Mutating a nanobody against a RelE/ParE family toxin

The target is a type II toxin-antitoxin system RelE/ParE family toxin from Dyadobacter: MSLTIRWTTEAEESFGDVLNYLEEKWSERQVRKFVRTVNKVLQKIADFPYMFEASRTSLHVRKGFISKQCSLFYEVKDDTIILLYFWNNRRKPLSKKTDHN

Starting nanobody, numbered sequentially along its chain: EVQLVESGGGLVKPGGSLRLSCAASGFTFSDYTMAWFRQAPGKEREFVSAISVNGRAYYARSVKGRFTISRDNAKNSLYLQMNSLRAEDTAVYYCAAVRDFPAFYLAGGQDYWGQGTLVTVSS

The two are predicted to dock like this:
């Protein structure tokens, strides 16, 4: 029994940003393969909502593996999969701001 | 019964403009990501543009900056404004709809198709 997928605005925007980045670096065929992979992982998550572990920093947020290039953050709420954010793993993590004090 | 009916195709000179329309019926239009695909003779159907239920637009690289997609949920209508047309834009243009959001990018992922409208860009 599959749960319903709900796309937040931030999930749509971040997915679009990942797509734009990949289109600059990859062939159209490779980008289509990436999109098929996303769709497949989302269907697996709908069938098995807890297949990915909860985040270390938030017990309700799960970090899903899409590919080496992309992670997905989602939560499970009221029989619904809420997609929160897609992350481009090739981006350098932001450094902490310099302390003011 | 689901219907997607395209209109607005025609003959236009290079550098010209056309506006395509797609009238939808038989399903809840506002729940679907709407897309345009095109197919030139002897080629596979390719993604042109899509607009999500939240109004975010997506474009193939070859049309970005020249084409603008829009939707009017009150009229169950999808539009494609095509500017700066080139010979390479000659194709049959198809309206399509999909519920599964990331599948909008894939011809094989669409739930519904229109019959197409021909756009010819020629001197």
């Amino acid at each position: 029994m599959s749960l319903t997928i709900r796309w937040t605005t931030e999930a749509e925007e971040s997915f679009g940003d990942v797509l734009n980045y990949l289109e600059e670096k990859w062939s159209e065929r490779q980008v289509r393969k990436f999109v098929r992979t996303v769709n497949k992982v989302l269907q697996k998550i709908a069938d098995f909502p807890y297949m990915f572990e909860a985040s270390r920093t938030s017990l309700h947020v799960r970090k899903g593996f899409i590919s080496k290039q992309c992670s997905l953050f989602y939560e499970v709420k009221d029989d619904t999969i809420i997609l929160l954010y897609f992350w481009n793993n090739r981006r350098k993590p932001l450094s902490k701001k310099t302390d003011h004090n | 019964e689901v219907q997607l009916v395209e209109s607005g195709g025609g003959l236009v000179k290079p550098g010209g403009s056309l506006r395509l329309s797609c009238a939808a019926s038989g399903f809840t239009f506002s729940d679907y990501t709407m897309a345009w695909f095109r197919q030139a003779p002897g080629k596979e159907r390719e993604f042109v543009s899509a607009i999500s239920v939240n109004g975010r637009a997506y474009y193939a690289r070859s049309v970005k900056g020249r084409f603008t997609i829009s939707r009017d949920n009150a009229k169950n209508s999808l539009y494609l404004q095509m500017n700066s047309l080139r010979a390479e834009d000659t194709a049959v243009y198809y309206c399509a709809a999909v519920r599964d959001f990331p599948a909008f990018y894939l011809a094989g992922g669409q739930d519904y198709w229109g019959q197409g409208t021909l756009v010819t860009v020629s001197s």

All structures and binding effects described here are computed predictions, not measurements.

1. Q: Binder F101 touches target W7, E12 and F15, while binder P102 meets target W7, F15, V38, N39 and L42. Does F101->S + P102->G make a stronger binder or a weaker one?
A: A much weaker one is predicted, with no reliable placement on the target. Lost nonpolar surface and a floppier CDR3 loop may both contribute. The starting nanobody remains the working design.

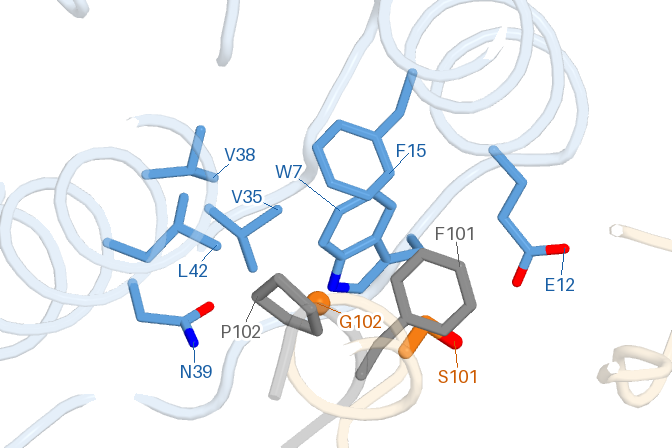
F101->S + P102->G, with old side chains gray, new ones orange, and target residues including W7, F15 and L42 blue. Throughout, dashed lines are the polar contacts of just the one model drawn; the text goes by what most predictions agree on, which may be fewer bonds.

2. Q: Binder R56 touches target E13 and forms a salt bridge with D17; binder A103 has no steady partner. Would you expect R56->N + A103->V to destabilise the complex?
A: No, it is predicted to be greatly stabilised, and both mutations are kept. N56 hydrogen-bonds to target E12 and V103 reaches target N39, though binder P102 loses some contacts. Either mutation could explain the gain.

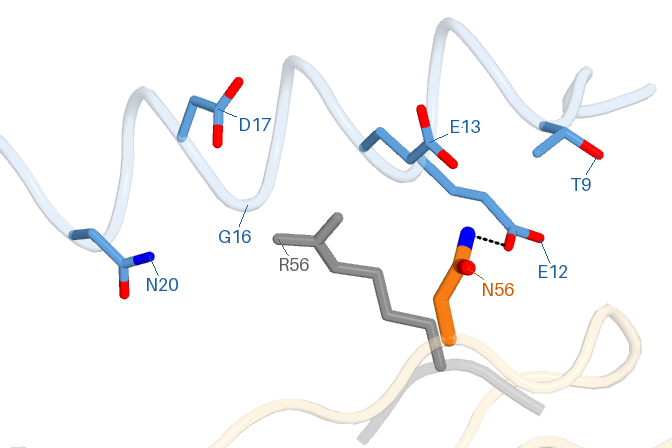
R56->N near target E12, E13 and D17.

3. Q: Binder Y58 hydrogen-bonds to the target's E12 backbone and touches G16; binder P102 now meets target W7 and F15. Is binding better after Y58->F + P102->I?
A: Better, yes, by prediction, and both join the working design. F58 lies against target E12 and G16, while I102 adds target V38, N39 and L42. Fuller coverage of this largely hydrophobic patch may help.

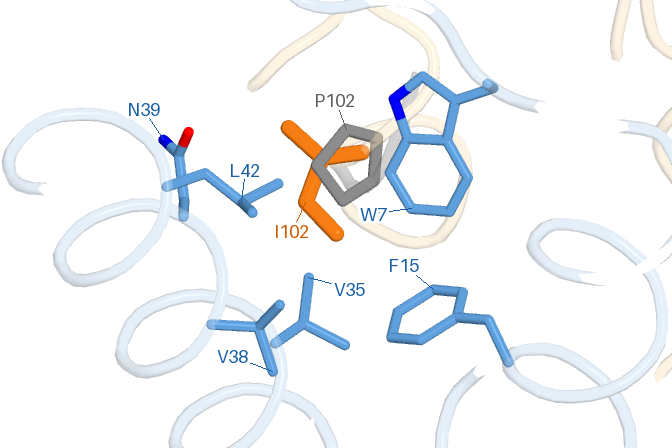
P102->I among target W7, F15, V38, N39 and L42.

4. Q: Binder F58 covers target E12 and G16, and binder F104 covers target F15 and L19. Is the F58->G + F104->M variant stronger or weaker than the working design?
A: Far weaker in the model, with no dependable bound structure. Both rings probably supply flat surfaces against the target helix, but their roles are not separated here.

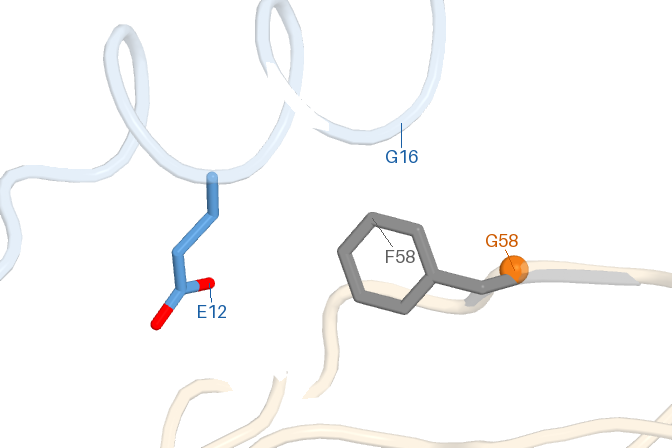
F58->G laid onto the working design's pose, beside target E12 and G16.

5. Q: Binder I102 contacts target W7, F15, V38, N39 and L42, with binder F58 over target E12 and G16. Would F58->Y + I102->L destabilise the complex?
A: Yes, a large loss is predicted. Y58 adds a hydrogen bond to the target's E12 backbone, and L102 trades target L42 for V35. Leucine's branching may fit less well, though the contacts hardly explain so large a drop.

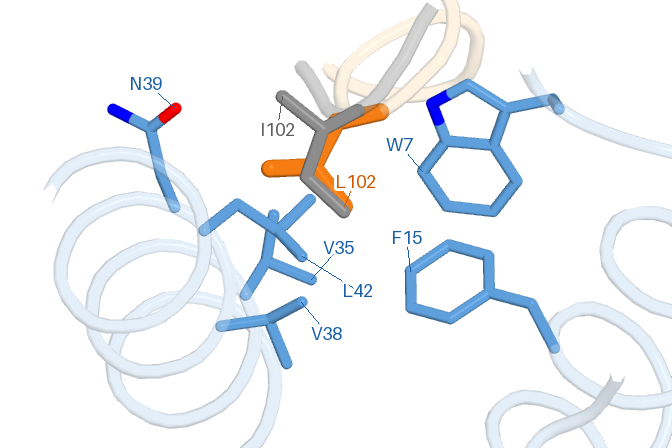
I102->L near target W7, V35 and L42.

6. Q: Binder F101 rests against target W7 and E12. Is binding better after F101->S, or not?
A: Not better; it is computed to be far worse. Serine still touches target W7 but loses E12, and binder F104 leaves target F15. The ring probably both covers the target and supports the neighbouring loop.

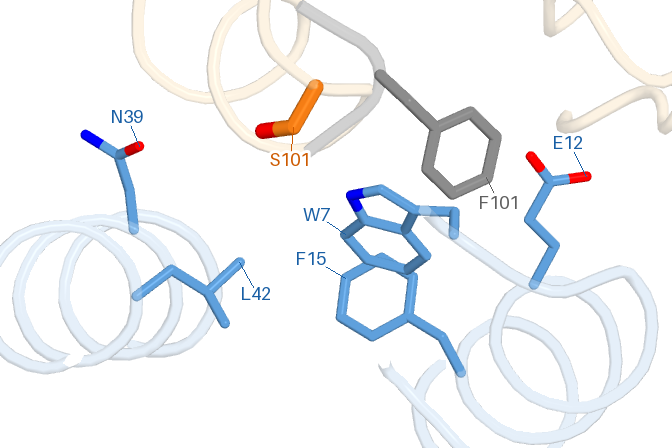
F101->S beside target W7, E12 and F15.

7. Q: Binder S52 hydrogen-bonds to target E12, and binder L106 touches target R32 and V35. Which describes S52->G + L106->Q: stronger or weaker?
A: Much weaker, by prediction. Neither new residue holds a steady target contact. Removing a hydroxyl and making a nonpolar side chain polar could each be costly.

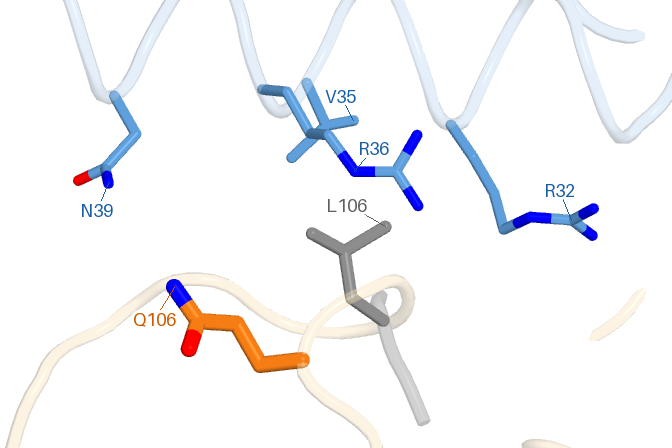
L106->Q near target R32, V35 and R36.

8. Q: Would you expect F101->N, replacing the binder ring beside target W7 and E12, to destabilise the complex?
A: Yes, severely, in the model. Asparagine only grazes W7, binder I102 loses target L42, and binder F104 loses target F15. A small amide seems no better a substitute for the ring than serine.

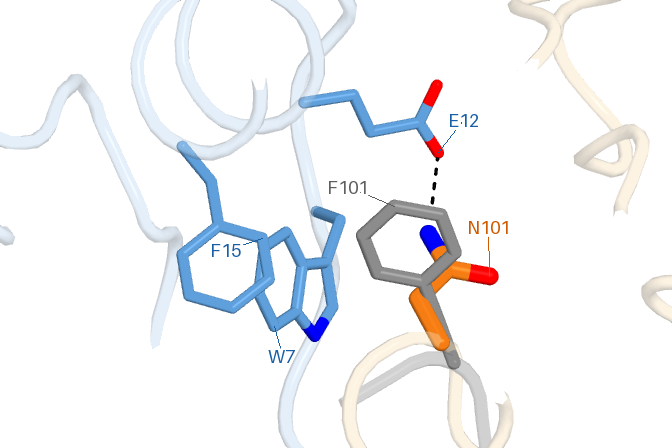
F101->N beside target W7, E12 and F15.

9. Q: Binder F58 meets target E12 and G16, and binder I102 occupies the patch around target W7 and L42. Does F58->I + I102->L improve binding?
A: No, predicted binding is far worse. L102 keeps the same partners, but I58 only brushes its own. Hydrophobicity alone seems insufficient, and shape may matter at either site.

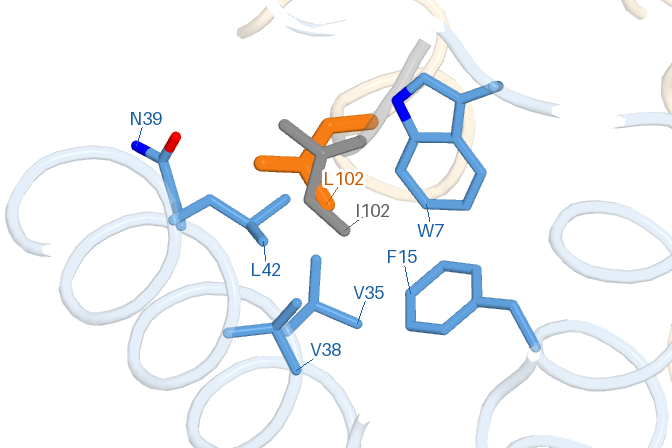
I102->L among target W7, F15, V38 and L42.

10. Q: Binder N56 hydrogen-bonds to target E12, and binder F101 touches target W7 and E12. Is N56->Y + F101->S stronger or weaker than the working design?
A: It is modelled as much weaker. Y56 leans on target E12 and E13 without the hydrogen bond, and S101 has no lasting contact. Trial 6 suggests that the serine could suffice for this loss.

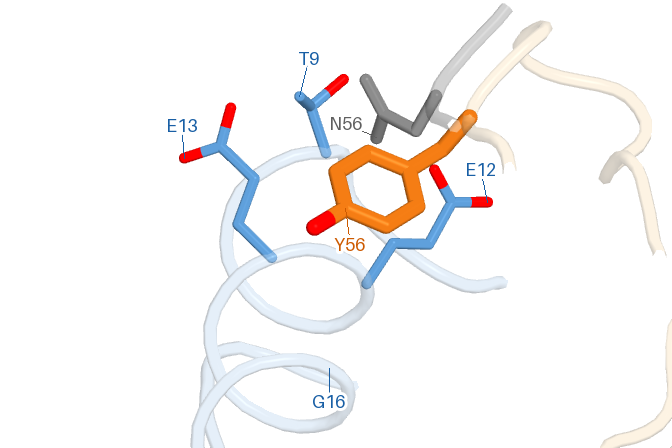
N56->Y near target T9, E12 and E13.

11. Q: Binder F58 lies over target E12 and G16. Would F58->Q destabilise the complex?
A: Yes, strong destabilisation is predicted. Glutamine scarcely reaches either residue, and binder N56 loses its hydrogen bond to target E12. Glycine leaves the helix backbone exposed, which probably suits a flat ring better than a flexible polar chain.

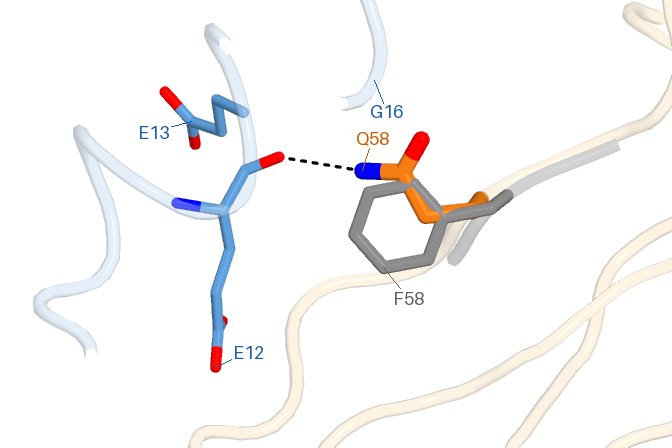
F58->Q beside target E12, E13 and G16.

12. Q: Binder N56 and F58 both engage target E12, and the ring also covers target G16. Is binding better after N56->Y + F58->R?
A: No, it is computed to be far worse. Y56 touches target E12 and E13. R58 hydrogen-bonds to target N20 and the G16 backbone and forms a salt bridge with E23. These polar links apparently cannot repay what the mutations remove.

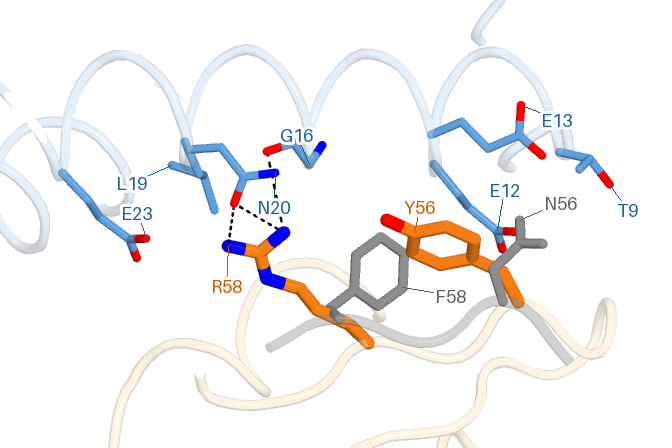
N56->Y + F58->R near target E12, G16, N20 and E23.

13. Q: Binder N56 bonds to target E12, while binder F104 sits against target F15 and L19. Does N56->Y + F104->R give a stronger binder or a weaker one?
A: A far weaker one is expected, and its position on the target is uncertain. Placing a charge against hydrophobic residues is a plausible cause, although the tyrosine may contribute.

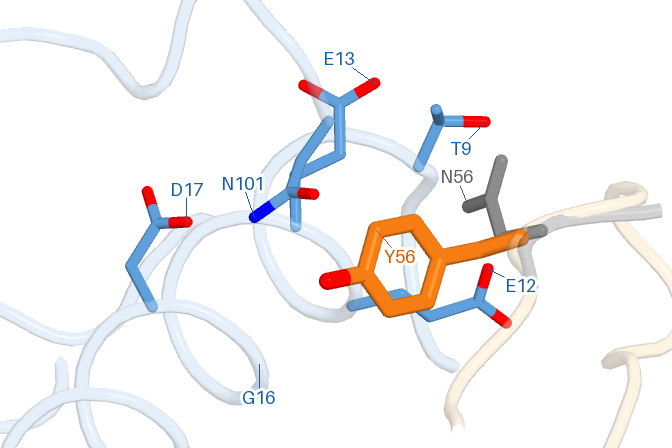
N56->Y with target E12, E13 and D17.

14. Q: Would F58->R alone, replacing the binder ring over target E12 and G16, destabilise the complex?
A: Yes, greatly, by prediction. Arginine only skims target G16, L19 and N20, and binder E44 loses its salt bridge to target R32. This site again appears to prefer a ring.

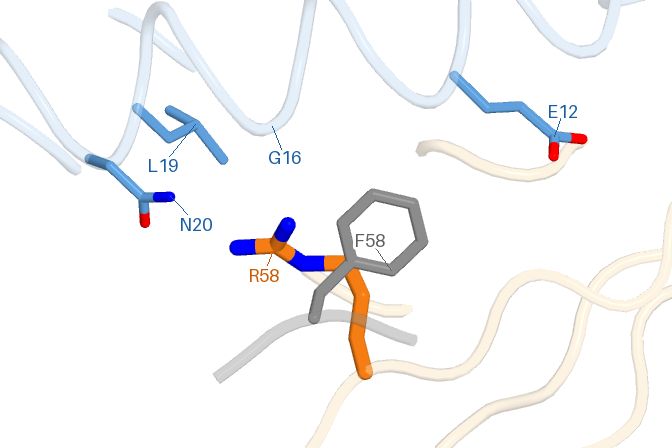
F58->R near target G16, L19 and N20.

15. Q: Binder S52 hydrogen-bonds to target E12. Is binding better after S52->D, or not?
A: Not better; the prediction is far worse, and no trustworthy arrangement emerges. Aspartate replaces a hydrogen-bond donor with a negative charge, which probably repels the glutamate.

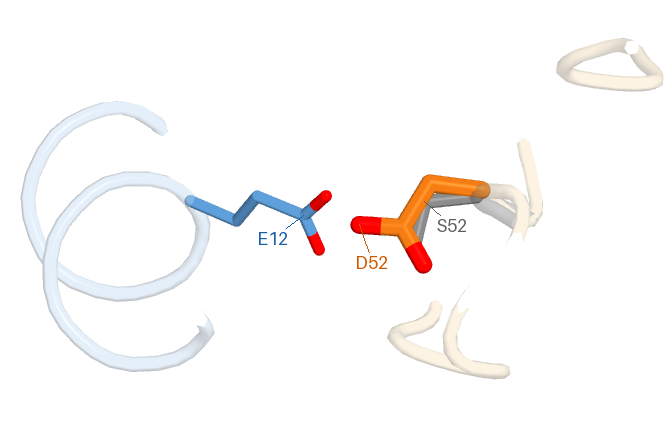
S52->D laid onto the working design's pose, beside target E12.

16. Q: Binder N56 bonds to target E12, and binder I102 fills the patch around target W7 and L42. Is N56->D + I102->L stronger or weaker?
A: Much weaker in the model, without a settled binding position. Aspartate may be repelled by target E12 and E13, but leucine also accompanies the losses in trials 5 and 9.

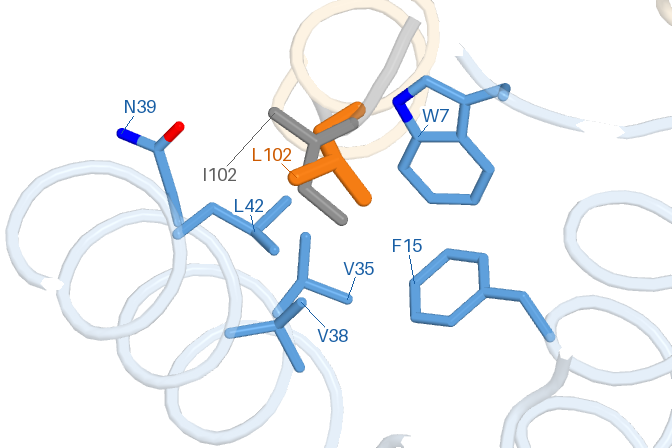
I102->L with target W7, F15, V38 and L42.

17. Q: Binder N56 hydrogen-bonds to target E12, and binder F58 touches target E12 and G16. Would you expect N56->R + F58->Y to destabilise the complex?
A: Yes, restoring these starting residues lowers predicted stability. R56 regains its salt bridge with target D17 and Y58 touches target G16, but neither engages target E12. That glutamate may be the more valuable partner.

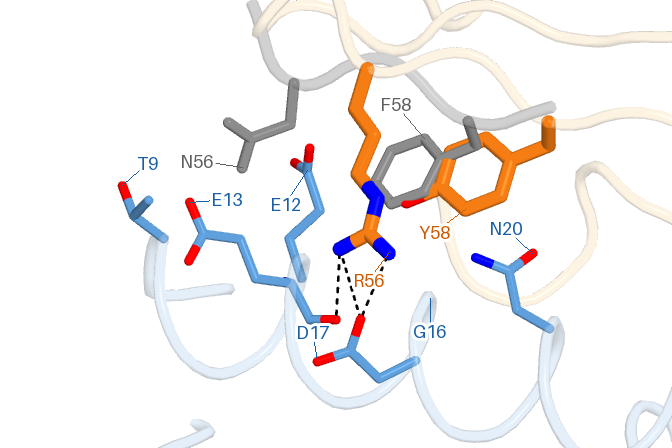
N56->R + F58->Y near target E12, E13, G16 and D17.

18. Q: Binder I102 touches target W7, F15, V38, N39 and L42. Is binding better after I102->V?
A: Better, yes, by prediction, and valine enters the working design. It keeps all those partners except F15, while binder V103 gains target N39 and binder Y105 gains target E28. Valine branches like isoleucine but is smaller, perhaps letting the loop settle more snugly.

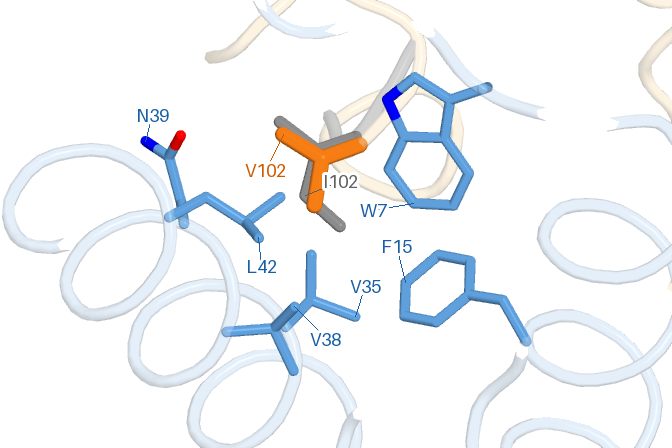
I102->V among target W7, V38, N39 and L42.

19. Q: Binder N56 bonds to target E12, and binder V102 meets target W7, V38, N39 and L42. Is N56->R + V102->P stronger or weaker than the working design?
A: It is predicted to be far weaker, so neither mutation is kept. R56 pairs with target E13 instead of E12, and P102 gains target F15 but loses V38 and N39. Either shift could be responsible.

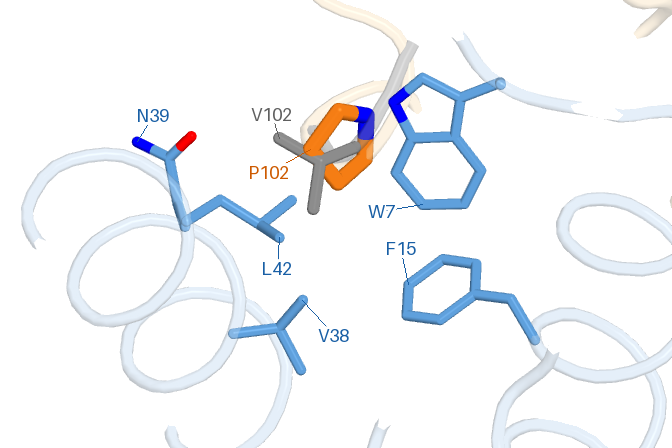
V102->P near target W7, F15, V38 and N39.

The best design overall carries R56->N + Y58->F + P102->V + A103->V and is predicted to bind far better than the start: EVQLVESGGGLVKPGGSLRLSCAASGFTFSDYTMAWFRQAPGKEREFVSAISVNGNAFYARSVKGRFTISRDNAKNSLYLQMNSLRAEDTAVYYCAAVRDFVVFYLAGGQDYWGQGTLVTVSS

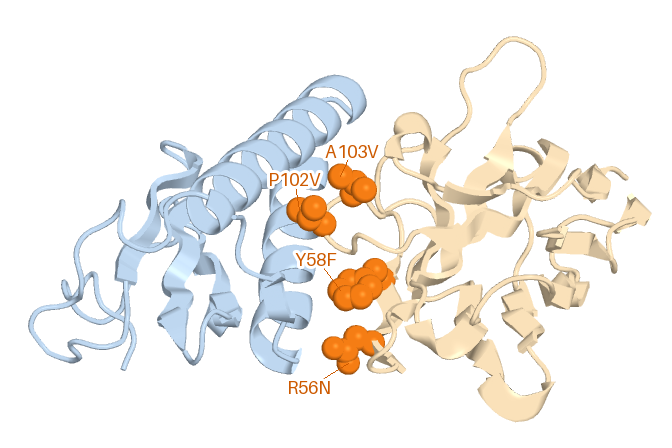
The final complex, with the target pale blue, the binder pale orange and side chains that differ from the start as orange spheres.

The predictions favor a hydrophobic CDR3 against target W7, F15, L19, V38 and L42. In the binder, that means phenylalanine at 101 and a compact, beta-branched residue at 102, with valine ahead of isoleucine. Binder V103, F104 and L106 extend this surface, though none is tested alone, and the unmutated Y105 hydrogen-bonds to target E23.

In CDR2, they favor small, neutral hydrogen-bond donors around target E12, supplied by binder S52, N54 and N56, together with the ring of binder F58 over target G16. They argue against negative charge near target E12, small polar residues at binder 101, and flexible polar or charged chains at binder 58, even where a new salt bridge is on offer.